# Nanobody swaps at the surface of YuzD

This site on YuzD, a putative disulfide oxidoreductase from Bacillus subtilis, sets a tryptophan and small hydrophobic side chains among charged residues. A binder has to cover the nonpolar surface without stripping water from polar groups it cannot partner. Every structure and every gain or loss of binding here is a computed prediction, untested by experiment.

Target: MMKPVMLSVYGAENVCASCVNMPTAKDTYEWLEAALKRKYPNQPFEMQYIDIHEPPDNEHAKELAEKIRNDEYFYPLVLVEDKIVGEGNPKLKDVYEEMEKHGYTENR

Starting nanobody: QVQLVESGGGLVQAGGSLRLSCAASGFTFDDPVMAWFRRAPGKEREFVAAIFWDFGFTFYTDSVKGRFTISRDHAKNTVSLQMNSLRPEDTAVYYCAARESASMATREEEYDYWGQGTRVTVSA

Predicted structure:
Amino acid sequence: MMKPVMLSVYGAENVCASCVNMPTAKDTYEWLEAALKRKYPNQPFEMQYIDIHEPPDNEHAKELAEKIRNDEYFYPLVLVEDKIVGEGNPKLKDVYEEMEKHGYTENR
Amino acid sequence: QVQLVESGGGLVQAGGSLRLSCAASGFTFDDPVMAWFRRAPGKEREFVAAIFWDFGFTFYTDSVKGRFTISRDHAKNTVSLQMNSLRPEDTAVYYCAARESASMATREEEYDYWGQGTRVTVSA
């Protein structure tokens, strides 16, 4: 039994006006959660959604939210613990690889 | 190797319906996102609809919502696009595409695998 890993999805509730026909960061959060629960059904993990306009009161989240607002990163931005594993449209392979570095294994 | 083969295109009058099918084989990764794109004469390829192969979540471009339905059949390894209430502006070559993703994508450069396309012509 290992300690649950924290995944963070950074995004914005109000996407830009020119982003019509684009999935939201909350859509990414939901889809990622479903994929991870299916991949690692007996290995719990934690997830959080971070609004880049209302980040939680910690310096790392505030700094990263500021960088996204300043176009230094694309959102949705996905982290496993403190490591960025995807920006823009993350690939499941990249997320799975980082989870497995933290001891997660398929079908456990 | 991944192969995607489209079928079901043809000529149809405005207001009519067509069902496109995409036969998929050779996937070695989990949970591909399967999508339909289309290219009208003189235009760039544009996103139409997508579905997560396993979870079944869907996403549509605004111009086809309520008229087109994407679906998948795990037993036949196919993805389909039911196109109802067709309009002349739906005339295009329709392409099946696939990617591995934690998220839906609507830009063609995000998709790794492509079929050869099937032509749909909607007459006035």

Numbering runs sequentially along each chain and follows no antibody scheme. Swaps are always in the binder.

## P32->R/S101->D

P32->R/S101->D is expected to help greatly. In CDR3, S101 only grazes target P90, K91 and L92, whereas D101 settles against K91, plausibly drawn by its positive charge. CDR1 position 32 has no stable contact before or after, and binder F59 leaves target P23. Neither swap can be credited alone, and both enter the working design.

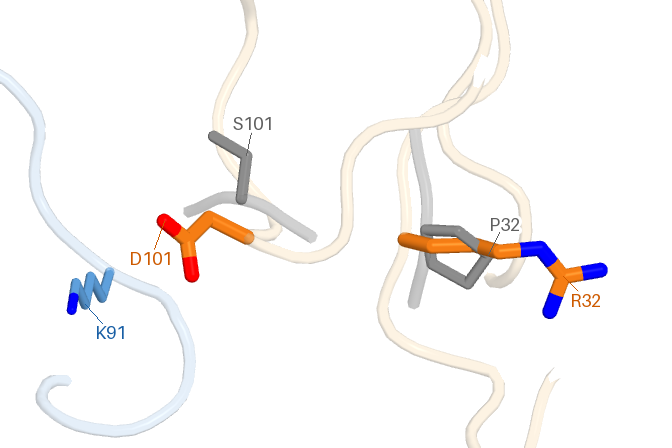
P32->R/S101->D near target K91, with the old binder laid onto the new pose, old side chains gray, new ones orange and target residues blue. Each close-up shows one of several predicted models, with close polar atoms joined by dashes; only those that persist from model to model count as bonds in the text.

## F57->V/F59->Y

The CDR2 pair F57->V/F59->Y is expected to hurt badly. Binder F57 covers target E30, W31 and A34, while F59 meets target D27. Valine may be too short to cover that stretch of helix, but the variant has no reliable pose to show it. Both phenylalanines stay.

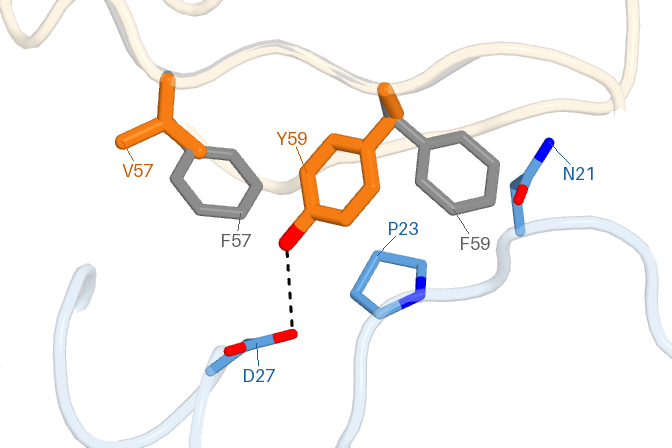
F57->V/F59->Y with target N21, P23 and D27, the old binder overlaid on the new pose.

## F52->L/T106->V

Together, F52->L/T106->V are expected to hurt severely and are dropped. Binder F52 rests on target W31, and T106 touches target P23 and hydrogen-bonds to the N21 backbone. The swaps remove an aromatic face and a hydroxyl; without a dependable pose, either loss could be responsible.

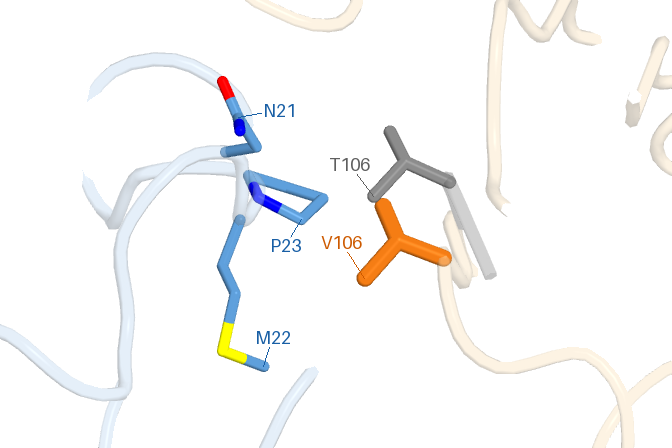
T106->V beside target N21, M22 and P23.

## F57->Q/R99->N

F57->Q/R99->N is expected to hurt considerably and is not kept. Binder Q57 holds target W31 but gives up E30 and A34, suggesting that a flexible amide covers the helix less well than a ring. In CDR3, position 99 loses its faint touch on target N89, and S103 loses target W31 and N89. Gains elsewhere, including a salt bridge from binder D31 to target K39, apparently fall short.

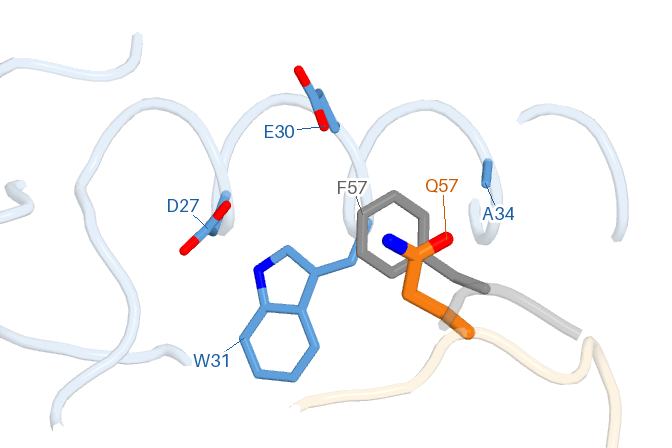
F57->Q with target D27, E30, W31 and A34.

## F57->Y/T106->V

The variant F57->Y/T106->V is expected to help, and becomes the working design. Binder Y57 keeps a ring against target E30 and W31, losing A34 but adding a hydrogen bond to E30. V106 gives up the bond to target N21 and lies against M22 as well as P23, nonpolar neighbours that suit valine. Binder F59 also regains target P23. Either swap could supply the benefit.

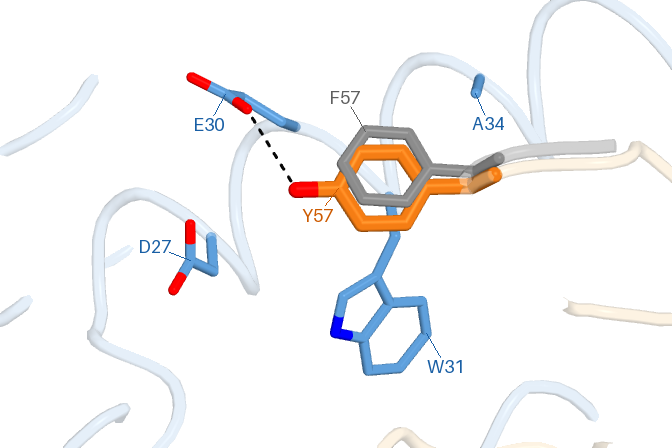
F57->Y among target D27, E30, W31 and A34.

## F29->S/Y57->F

F29->S/Y57->F is expected to make little difference, so the working design stands. Binder position 29 has no lasting contact in either form. F57 still rests on target E30 and W31 without the hydrogen bond, which suggests that the hydroxyl is dispensable and that V106 may have contributed to the previous gain.

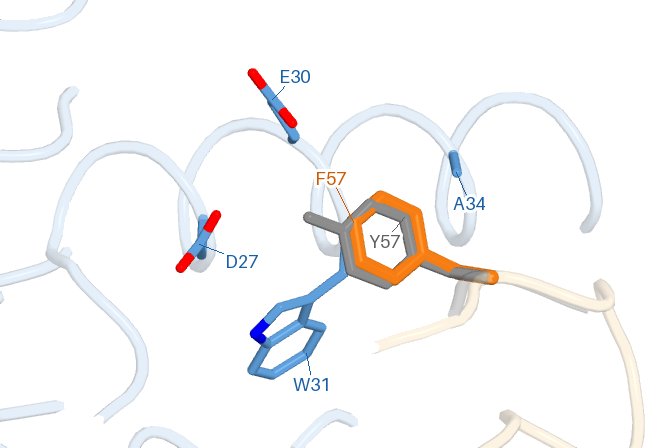
Y57->F facing target D27, E30, W31 and A34.

## F52->W/Y57->H

F52->W/Y57->H is expected to help, and both swaps carry forward. Binder W52 offers target W31 a broader aromatic surface, while H57 lacks tyrosine's hydrogen bond but touches target E30, W31 and A34. The backbone hydrogen bond of binder A102 moves from target L92 to W31. A closer fit around that tryptophan is plausible, though the swaps' shares are unknown.

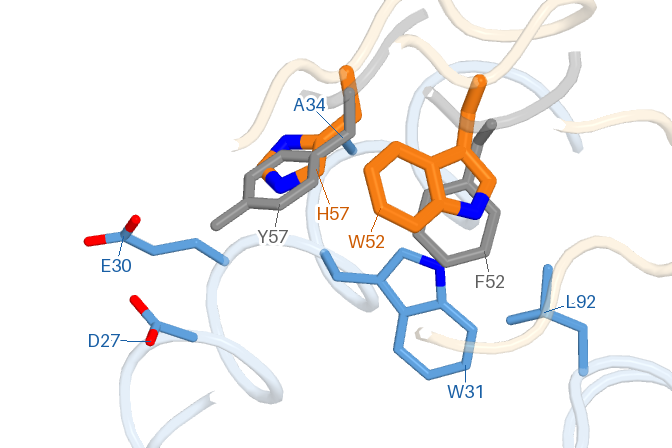
F52->W/Y57->H with target D27, E30, W31, A34 and L92.

## W52->F/F55->V

Combining W52->F/F55->V is expected to hurt sharply, and the pair is discarded. Binder W52 meets target W31, and F55 spans target W31, A34, A35, R38 and L92. Shrinking both may remove too much nonpolar cover, although no credible pose emerges to check this.

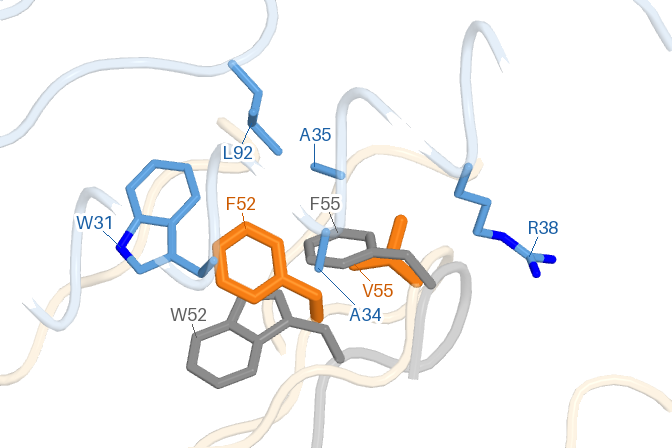
W52->F/F55->V near target W31, A34, A35, R38 and L92.

## D31->E/W52->I

D31->E/W52->I is expected to hurt greatly and is left behind. Binder D31 has no persistent contact, and glutamate preserves its charge. Suspicion therefore falls on branched isoleucine replacing a flat ring against target W31, but the variant's pose is uncertain.

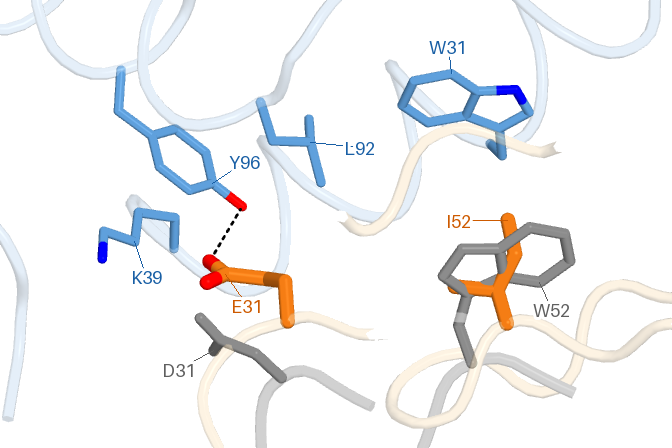
D31->E/W52->I with target W31, K39, L92 and Y96.

## D54->L/M104->R

The swaps D54->L/M104->R are expected to hurt badly; neither is kept. Leucine cannot reproduce the salt bridge from binder D54 to target R38, and arginine brings charge to where M104 lies on target P23 and W31. Both are plausible costs, with no trustworthy pose to distinguish them.

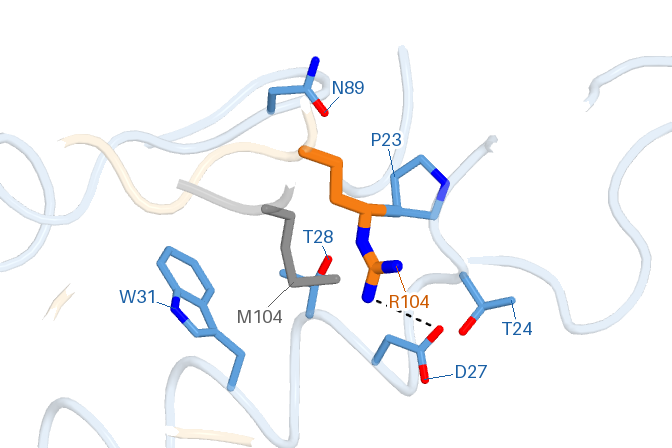
M104->R amid target P23, T24, D27, T28, W31 and N89.

## D54->W/A102->V

D54->W/A102->V is expected to hurt severely and is set aside. Tryptophan removes the charge that pairs with target R38. Binder A102 bonds to target W31 through its backbone, a close approach that valine might crowd. The variant cannot be placed reliably, so both explanations are tentative.

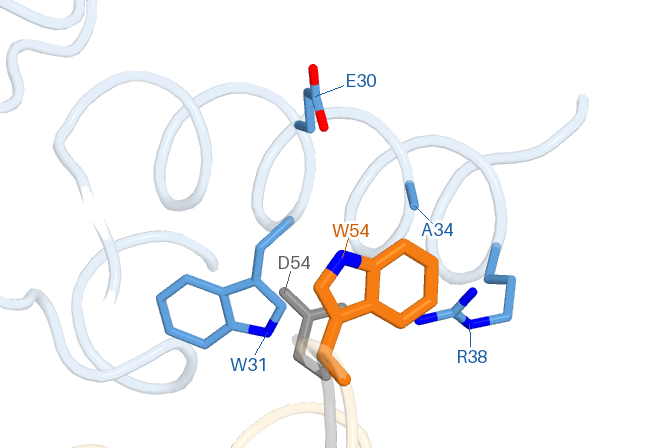
D54->W with target E30, W31, A34 and R38, the old binder superposed on the new pose.

## H57->W/F59->A

H57->W/F59->A is expected to hurt considerably, leaving the working design unchanged. Binder W57 touches the same target residues as histidine, whereas A59 loses the ring's contacts with target P23 and D27. That loss seems the likelier cause, and a new salt bridge from binder D101 to target K91 does not rescue the variant.

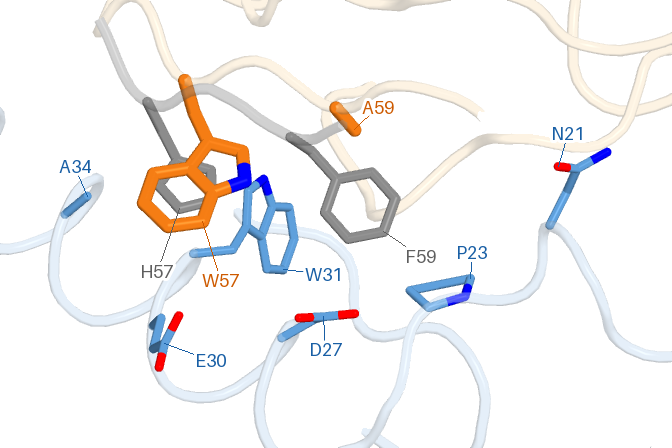
H57->W/F59->A beside target N21, P23, D27, E30, W31 and A34.

## F55->V/H57->Y

F55->V/H57->Y is expected to be roughly neutral and is not adopted. Binder V55 retains only target A34 and A35, Y57 loses target A34, and D101 gains a salt bridge to target K91. The ring at 55 thus looks replaceable in this setting. The earlier setback with V55 may reflect its different companions, F52 and H57.

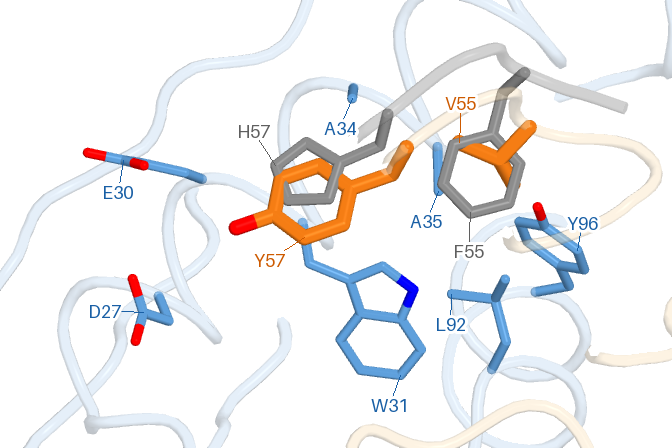
F55->V/H57->Y with target D27, E30, W31, A34, A35, L92 and Y96.

## H57->W/F59->H

The pairing H57->W/F59->H is expected to hurt sharply and is dropped. No convincing pose results. Histidine may be too polar to replace binder F59 against target P23 and D27. However, both variants containing W57 fare poorly, so its bulk against the target helix is also suspect.

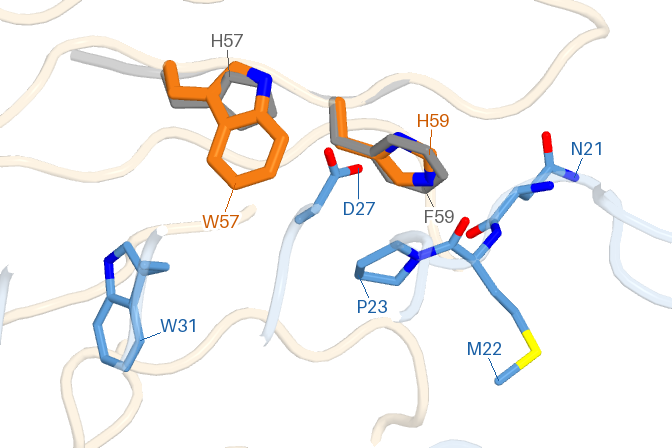
H57->W/F59->H with target N21, M22, P23, D27 and W31, the old binder laid over the new pose.

## F29->S/W52->L

F29->S/W52->L is expected to hurt greatly and is not retained. Binder F29 has no regular target partner, and serine there was tolerated earlier. Although the new pose is unresolved, this points to leucine being a poor substitute for the ring against target W31.

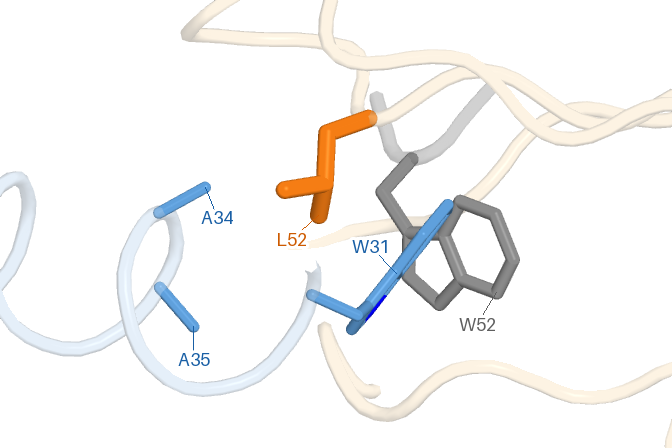
W52->L near target W31, A34 and A35.

## W52->I/D54->E

W52->I/D54->E is expected to hurt badly, so W52 and D54 remain. Isoleucine removes the aromatic partner of target W31. Glutamate keeps the charge for target R38, but its extra length might disturb the salt bridge. There is no reliable pose, and the ring's loss alone could account for the result.

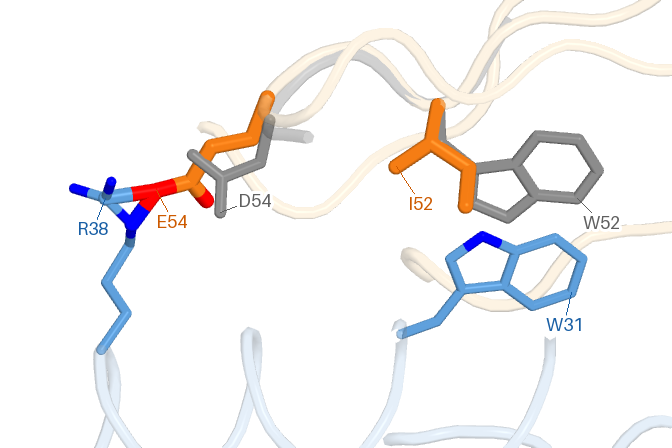
W52->I/D54->E with target W31 and R38, the old binder overlaid on the new pose.

## The design with P32->R/F52->W/F57->H/S101->D/T106->V

The best design overall carries these five swaps and is predicted to bind far better than the starting nanobody, with moderate confidence in its modelled interface.

Final nanobody: QVQLVESGGGLVQAGGSLRLSCAASGFTFDDRVMAWFRRAPGKEREFVAAIWWDFGHTFYTDSVKGRFTISRDHAKNTVSLQMNSLRPEDTAVYYCAAREDASMAVREEEYDYWGQGTRVTVSA

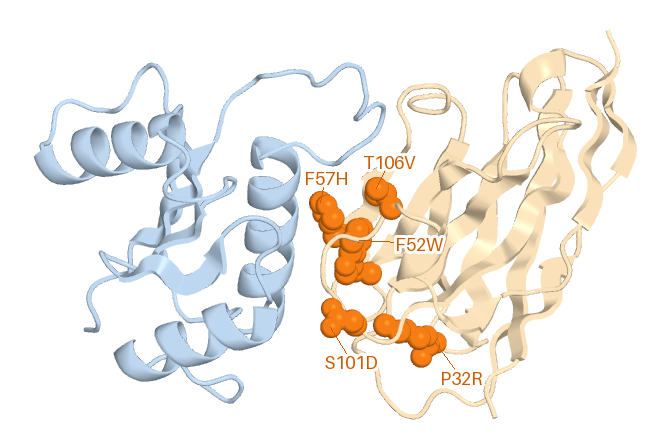
The whole final complex, with the target pale blue, the binder pale orange and side chains that differ from the start as orange spheres.

The predictions favor a binder that surrounds target W31 with CDR2 and CDR3. They prefer an aromatic residue at binder position 52, tryptophan in the best design, and a single ring at 57, whether histidine, tyrosine or phenylalanine. Hydrophobic position 55 covers target A34 and A35, with valine tolerated alongside W52 and Y57. Binder F59, M104 and V106 supply nonpolar cover around target P23. At the edges, the favored design pairs D54 with target R38 and keeps R32 and D101, whose joint benefit the final contacts do not explain.

The predictions disfavor leucine or isoleucine at 52 most consistently. They also weigh against valine, glutamine or tryptophan at 57, replacing D54 or F59, valine at 102 and arginine at 104, though each of these was tried only alongside another swap.